# An Antibody Interface on the UvrC GIY-YIG Domain

A cysteine on a strand of the target offered its backbone for hydrogen bonding, beside a helical surface bearing leucines and isoleucines. The target was the GIY-YIG domain of UvrABC system protein C from Rickettsia conorii, and the binder was an antibody Fv. All structures and binding effects described here were computed rather than measured.

Target sequence: ERSGVYRMFDVNKQVLYVGKAKNLKKRLTNYIKSNLDNKTLRMIANTCFLEYSITNSEVEALLLEAQLIKKFQPKFNI

Starting design: VH: QVQLQESGPGLVKPSQTLSLTCSFSGFSFDTGIFAIGWIRQPSGKGLEWLAHITGDDEKSYNPSLKSRLTISKDTSKNQVSLKITSVTAADTAVYFCAHLTGADHILTYWGQGTLVTVSS VL: DIQMTQSTSSLSASVGDRVTITCRASQSIDNNLNWYQQKPGKAVKLLIYYTSFLQSGVPSRFSGSGSGTDYTLTISSLQQEDFATYFCQQGRTTPLTFGQGTKLEIK

Co-folded model of the target and the binder:
């Protein structure tokens, strides 16, 4: 269980989504359940790569997530 | 640039074990949201899903064949393998591997397939 | 197990035609229905996922619809390269199951 930020990428290595997690493995189980909403389903269907960056705290993860969302303007983030 | 390629023996005698390898590139295979599966197609027949394995080593098998199937992976070689024991002529088919993401069971990228013939 | 039925095994059509291929599930699959194209000697190609979402790189003349047990693939204006066999597949539950295929042939 480590706080961190993950990035999902499409086949061309374009960033699709940035998220944060206290436990990446537990967070990812939400993506393999049935009954995903349409946006999440399309995101997962397009995902070819995933990278995780560990941070020292939840506050650091929140700040890093915000910075990466601003930088990449990912298709599936609001 | 997702690539999957099947390799297999071409010809196998009845009662032997069929071994297949899927070599892949162009996607991550290190978490449970990624999976690789095996599908076969006997000549002139439909597609039959056999098994899949996730990046975190969760396995699922077609129950009609489960006792004869073993799926495994070697992440250092970017390979997924399938073994089918005690083969008969009914196992003659083209065998495909394919990429899946998530629990939606969407087979997004497929290999070209490899023909395996079971003949005495 | 969920059985998938494509009632038409072969369909003849001409370039420019509108073509509809149907697929029926033995029980509700909650839109978890995918469509694939198969040509001899080629890798199978995903066309439509989750009933109606178009896979990247697939021409917009392909569309999907349906709900519950009844699903359709539509090609709005058939092109020469669209002559192939088309399979539906449910992903709702294992074992994953496919329709037997519909072969689209030149009239």
């Amino acid at each position: 269980e480590r706080s961190g930020v993950y990035r999902m990428f499409d086949v061309n290595k374009q960033v699709l989504y940035v998220g944060k997690a206290k436990n990446l493995k537990k967070r990812l189980t939400n993506y393999i359940k049935s009954n995903l909403d349409n946006k999440t389903l399309r995101m997962i269907a397009n995902t070819c790569f995933l990278e995780y960056s560990i941070t020292n705290s939840e506050v650091e993860a929140l700040l890093l997530e915000a910075q990466l969302i601003k930088k990449f303007q990912p298709k599936f983030n609001i | 640039q997702v690539q999957l390629q099947e390799s297999g023996p071409g010809l196998v005698k009845p009662s032997q074990t069929l071994s297949l390898t899927c070599s892949f590139s162009g996607f991550s295979f290190d978490t449970g949201i990624f999976a690789i599966g095996w599908i076969r197609q006997p000549s002139g027949k439909g597609l039959e899903w056999l098994a899949h394995i996730t990046g975190d080593d969760e396995k699922s098998y077609n129950p009609s064949l489960k006792s004869r199937l073993t799926i495994s992976k070697d992440t250092s070689k970017n390979q997924v393998s399938l073994k089918i024991t005690s083969v008969t002529a009914a196992d003659t088919a083209v065998y495909f591997c394919a990429h899946l993401t998530g629990a939606d069971h969407i087979l997004t990228y497929w290999g070209q397939g490899t023909l395996v013939t079971v003949s005495s | 197990d969920i059985q998938m039925t494509q009632s038409t095994s072969s369909l003849s059509a001409s370039v420019g035609d509108r073509v509809t291929i149907t697929c029926r599930a033995s029980q509700s699959i909650d839109n978890n229905l995918n469509w694939y194209q198969q040509k001899p000697g080629k890798a199978v190609k995903l066309l439509i996922y989750y009933t109606s979402f178009l896979q990247s790189g697939v021409p917009s003349r392909f569309s999907g619809s349906g709900s519950g047990t009844d699903y359709t693939l539509t090609i709005s204006s058939l092109q020469q390269e669209d002559f192939a066999t088309y399979f539906c597949q449910q992903g709702r539950t294992t074992p994953l199951t496919f329709g037997q295929g519909t072969k689209l042939e030149i009239k």

Numbering runs sequentially along each chain, and binder residues are marked VH or VL. Initially, VH Ser28 hydrogen-bonded to the backbone of target Cys48 and Leu50, while VH Phe27 and Phe34 lay against the same strand. CDR-H3 and VL Tyr49, Tyr50 and Phe53 covered the helix around target Leu41.

## CDR-H1 and the strand

The first variant combined VH G26L, F27Y and I33M, and its predicted binding fell far below that of the starting design. VH Gly26 and Phe27 had bordered target Cys48, and VH Ile33 had rested on target Leu28 and Ile32. No reliable pose emerged, so the cause remained unclear. The starting sequence stayed as the working design.

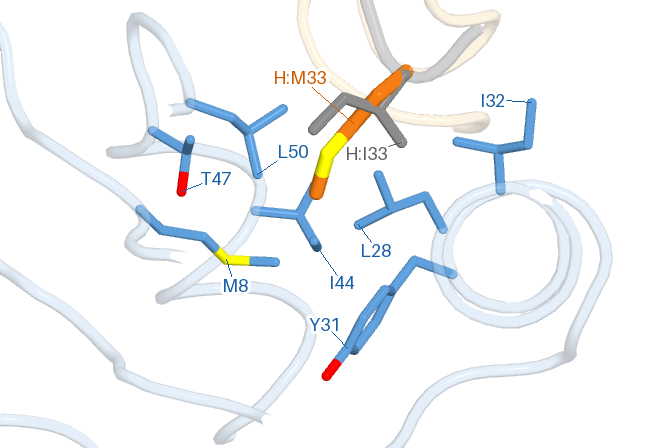
VH I33M is shown near target Leu28, Ile32 and Ile44, with the old side chain gray, the new one orange and target residues blue. The close-ups each come from a single predicted structure, whose polar contacts are dashed; the discussion ignores those that don't recur across predictions.

## The CDR loops and the helical surface

Introduced into the working design, VH D104Y produced a gain in predicted binding. In CDR-H3, the aspartate had leaned on target Leu41. Tyrosine kept that contact and also packed against target Ser34 and Leu36, hydrogen-bonding to their backbones. An uncharged ring probably suited the leucines better than a carboxylate. The substitution was kept.

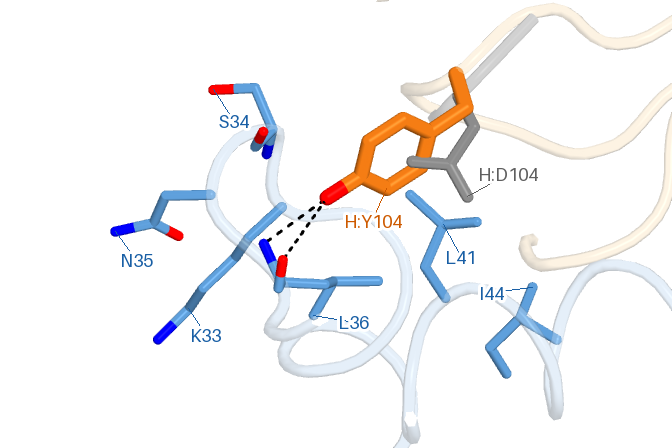
VH D104Y is shown with target Ser34, Leu36 and Leu41.

The binder was next altered by VH G32L, VH I106M and VL T93S, and its modelled grip stayed about the same. Where glycine had grazed target Ile32, VH Leu32 met Lys25, Leu28 and Ile32. VH Met106 settled against target Ala45, and VH Asp56 gained a salt bridge to target Lys25, while VL position 93 made no lasting contact. The added contacts brought no clear benefit, and the variant was set aside.

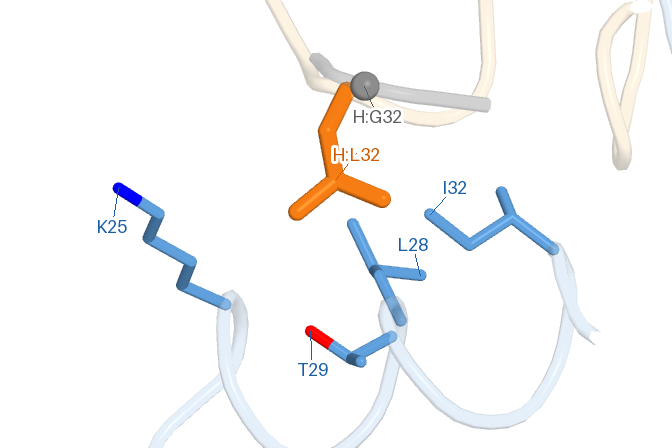
VH G32L is shown with target Lys25, Leu28, Thr29 and Ile32.

Variant VL N31K showed essentially no change in predicted affinity. Neither side chain at this CDR-L1 position steadily engaged the target. Elsewhere, VH Thr101 lost contact with target Ile44 at no evident cost. Asparagine was retained.

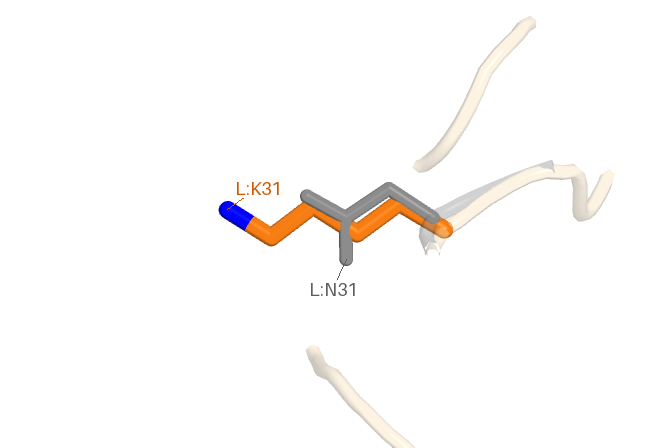
VL N31K is shown with no target residue near enough to draw.

Together, VH D56Y, A103S and T108F amounted to a large predicted setback. VH Ala103 had rested on target Ile32 and Lys33, while VH Asp56 and Thr108 had brushed target Lys25 and Ala45, respectively. The new rings may have crowded the interface, but there was no dependable pose to check. None was kept.

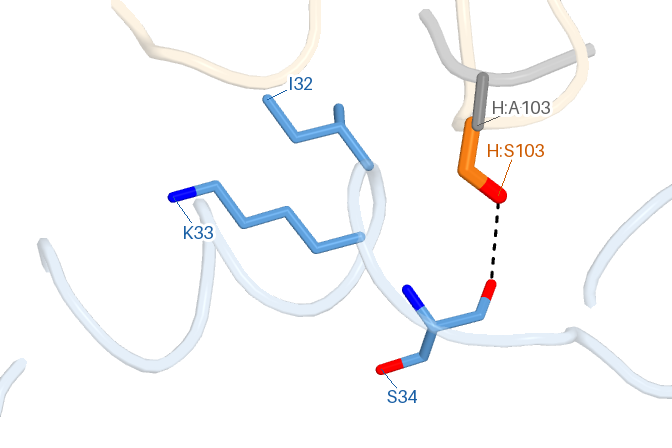
VH A103S is shown with target Ile32, Lys33 and Ser34.

With VH A103L, VH Y104A and VL R92E, the modelled interaction was severely undermined. VH Leu103 added contact with target Tyr31, but VH Ala104 lost the tyrosine's packing and hydrogen bonds, and VL Glu92 lost a glancing contact with target Ser34. Shortening the tyrosine was a plausible cause, though not tested alone. The variant was discarded.

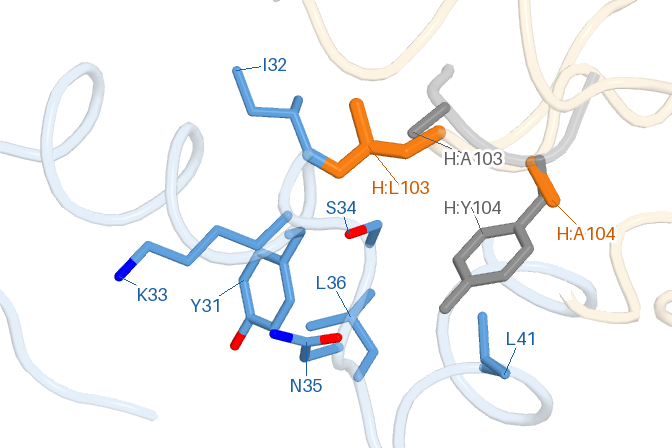
VH A103L and Y104A are shown with target Tyr31, Ile32, Ser34, Leu36 and Leu41.

## The surface around target Leu28, Ile32 and Leu41

Binding was next computed for VH I33W, and the result was a loss relative to the working design. Isoleucine had touched target Leu28 and Ile32. Tryptophan also reached Met8, Tyr31, Ile44, Thr47 and Leu50, and hydrogen-bonded to the Leu28 backbone. However, VH Ser28 and Phe34 lost target Phe49, and VH Thr31 lost target Leu28, suggesting that the bulky ring displaced its own loop. Isoleucine stayed.

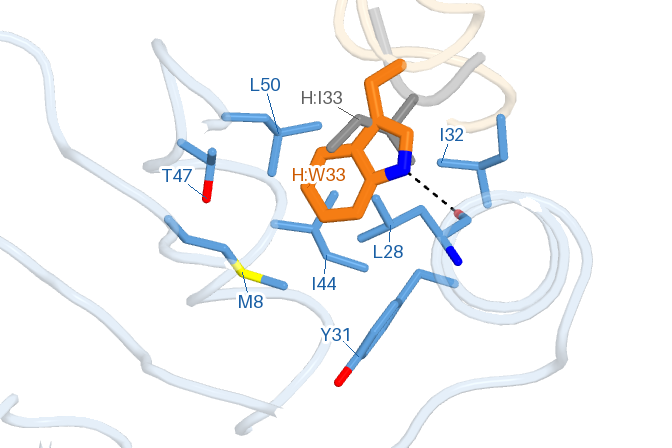
VH I33W is shown with target Met8, Leu28, Tyr31, Ile32, Ile44, Thr47 and Leu50.

Introducing VH G32L, G102P and I106M produced a gain in predicted binding, and all three were carried forward. VH Leu32 covered target Lys25, Leu28, Thr29 and Ile32, VH Met106 met target Ala45, and the VH Asp56 salt bridge reappeared. The earlier variant containing G32L and I106M had been neutral, which pointed to VH Pro102, although that variant also carried VL T93S. Proline only skimmed target Ile32, where glycine had made no steady contact, so it may have acted by stiffening CDR-H3.

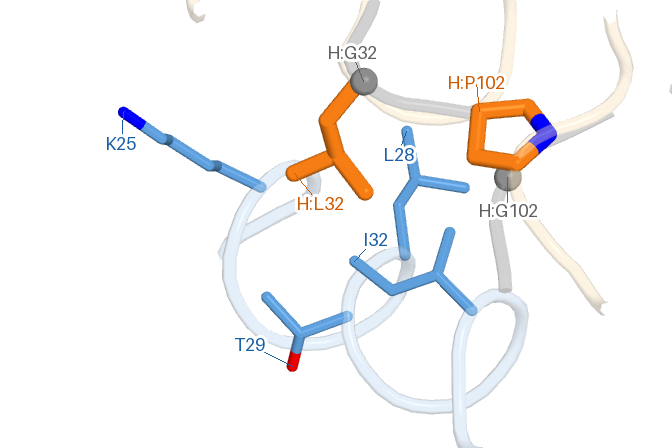
VH G32L and G102P are shown with target Lys25, Leu28, Thr29 and Ile32.

The binder was then altered by VH Y104L, and its predicted grip tightened slightly. Leucine gave up the tyrosine's hydrogen bonds and lay on target Leu41 and Ala45. VH Thr101 regained target Ile44, lost in the preceding step, while VL Tyr49 and Phe53 released target Leu41. Nonpolar packing apparently made up for the missing bonds. Leucine joined the working design.

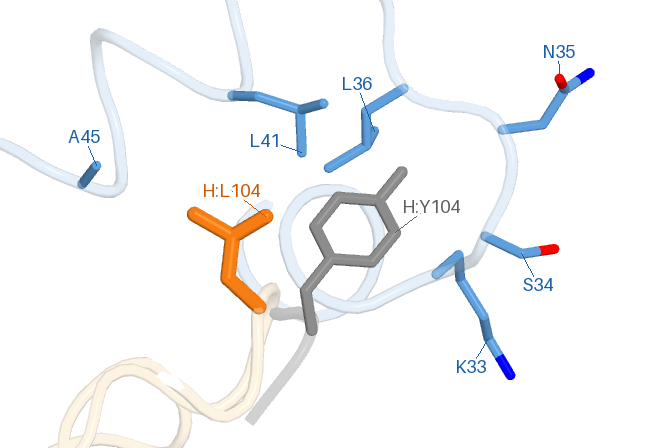
VH Y104L is shown with target Ser34, Leu36, Leu41 and Ala45.

The reversion VH L32G showed a loss in predicted affinity. Packing across target Lys25, Leu28, Thr29 and Ile32 shrank to a faint touch on Ile32. This single substitution showed that leucine contributed in this background, probably by covering the helix surface, and leucine was retained.

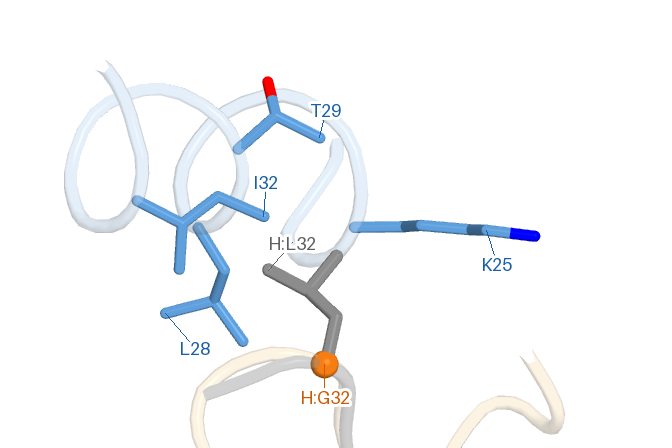
VH L32G is shown with target Lys25, Leu28, Thr29 and Ile32.

## Target Ile44 and its surroundings

VH T101V amounted to a neutral change in predicted binding. Threonine and valine have similar shapes, and both rested on target Ile44, so the hydroxyl seemed to matter little. Threonine remained.

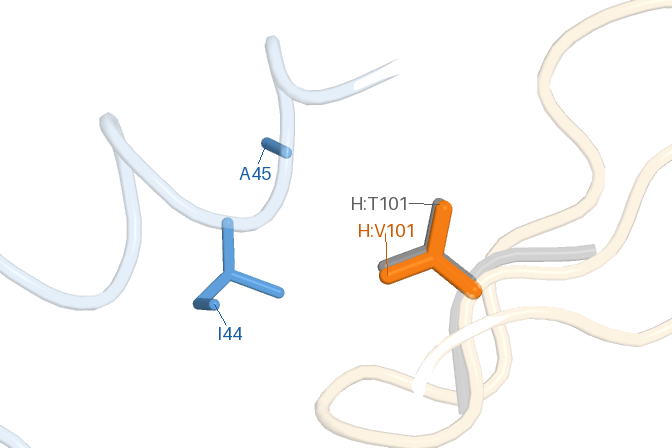
VH T101V is shown with target Ile44 and Ala45.

With VH T31Y, VH T101Y and VL Y49Q, the computed interaction was greatly weakened. The original residues had contacted target Leu28, Ile44 and Ala45, respectively. Tyrosines may have been too large for the threonine sites, or the VL framework ring may have been missed, but no trustworthy pose was available to decide. The variant was dropped.

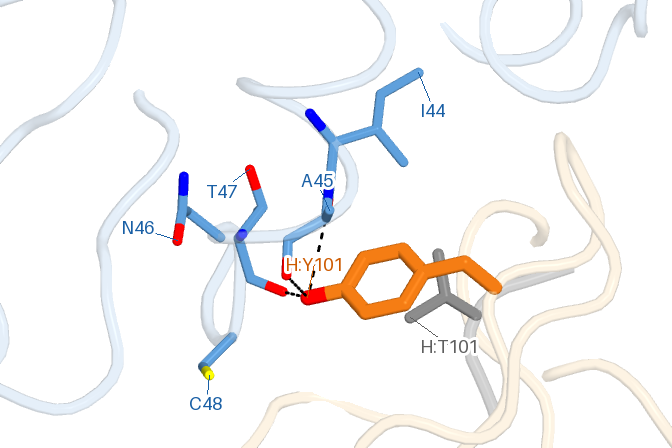
VH T101Y is shown with target Ile44, Ala45, Thr47 and Cys48.

When binding was modelled for VH A103G, the result was near parity with the working design. Alanine had only grazed target Tyr31, Ile32 and Ile44, and glycine still brushed Ile32, so the methyl group appeared dispensable. The working design was unchanged.

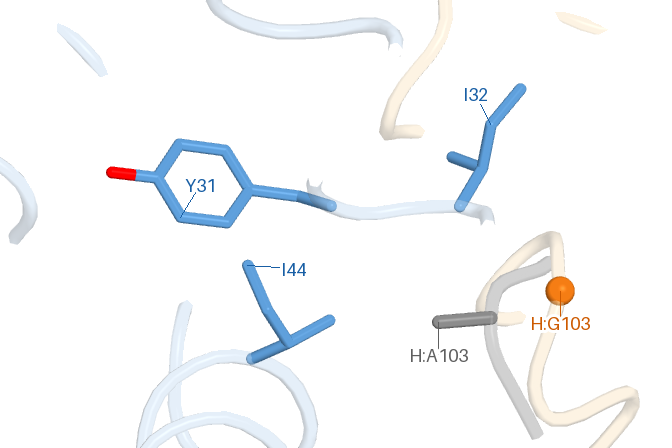
VH A103G is shown with target Tyr31, Ile32 and Ile44.

Introduced together, VH L32P, T101S and M106I produced a large loss in predicted binding. Proline kept target Leu28 and Ile32 but lost Lys25 and Thr29. Serine scarcely reached target Ile44, and isoleucine scarcely reached target Ala45, which VH Leu104 also released. Thinner packing at several sites was a likely cause, though no substitution could be singled out. None was adopted.

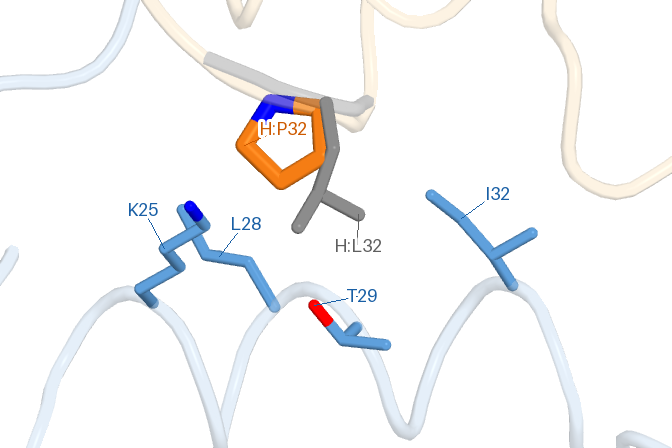
VH L32P is shown with target Lys25, Leu28, Thr29 and Ile32.

## The whole interface

The best design carried VH G32L, G102P, D104L and I106M. It was predicted to bind far better than the starting design, with a confidently modelled interface.

Final design: VH: QVQLQESGPGLVKPSQTLSLTCSFSGFSFDTLIFAIGWIRQPSGKGLEWLAHITGDDEKSYNPSLKSRLTISKDTSKNQVSLKITSVTAADTAVYFCAHLTPALHMLTYWGQGTLVTVSS VL: DIQMTQSTSSLSASVGDRVTITCRASQSIDNNLNWYQQKPGKAVKLLIYYTSFLQSGVPSRFSGSGSGTDYTLTISSLQQEDFATYFCQQGRTTPLTFGQGTKLEIK

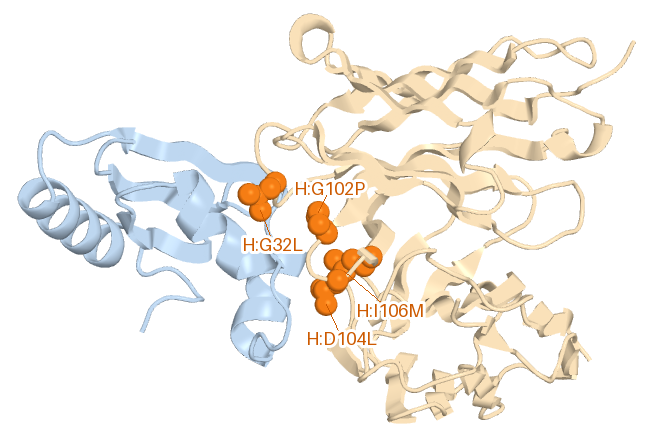
The final complex is shown with the target pale blue, the binder pale orange and the changed side chains as orange spheres.

The predictions favored a binder that held the target's Cys48 strand through VH Phe27, Ser28 and Phe34, and covered the helices with medium-sized nonpolar side chains. Leucine suited VH 32, against target Leu28 and Ile32, and VH 104, against target Leu41 and Ala45, where tyrosine served nearly as well. VH Pro102 and Met106 were supported only in combination. VH 101 accepted threonine or valine, and VL aromatic rings completed the site. The predictions disfavored tryptophan at VH 33, glycine at VH 32 and aspartate at VH 104, along with combinations that placed new aromatic rings at small contact residues or trimmed the packing on the target's Leu41 helix.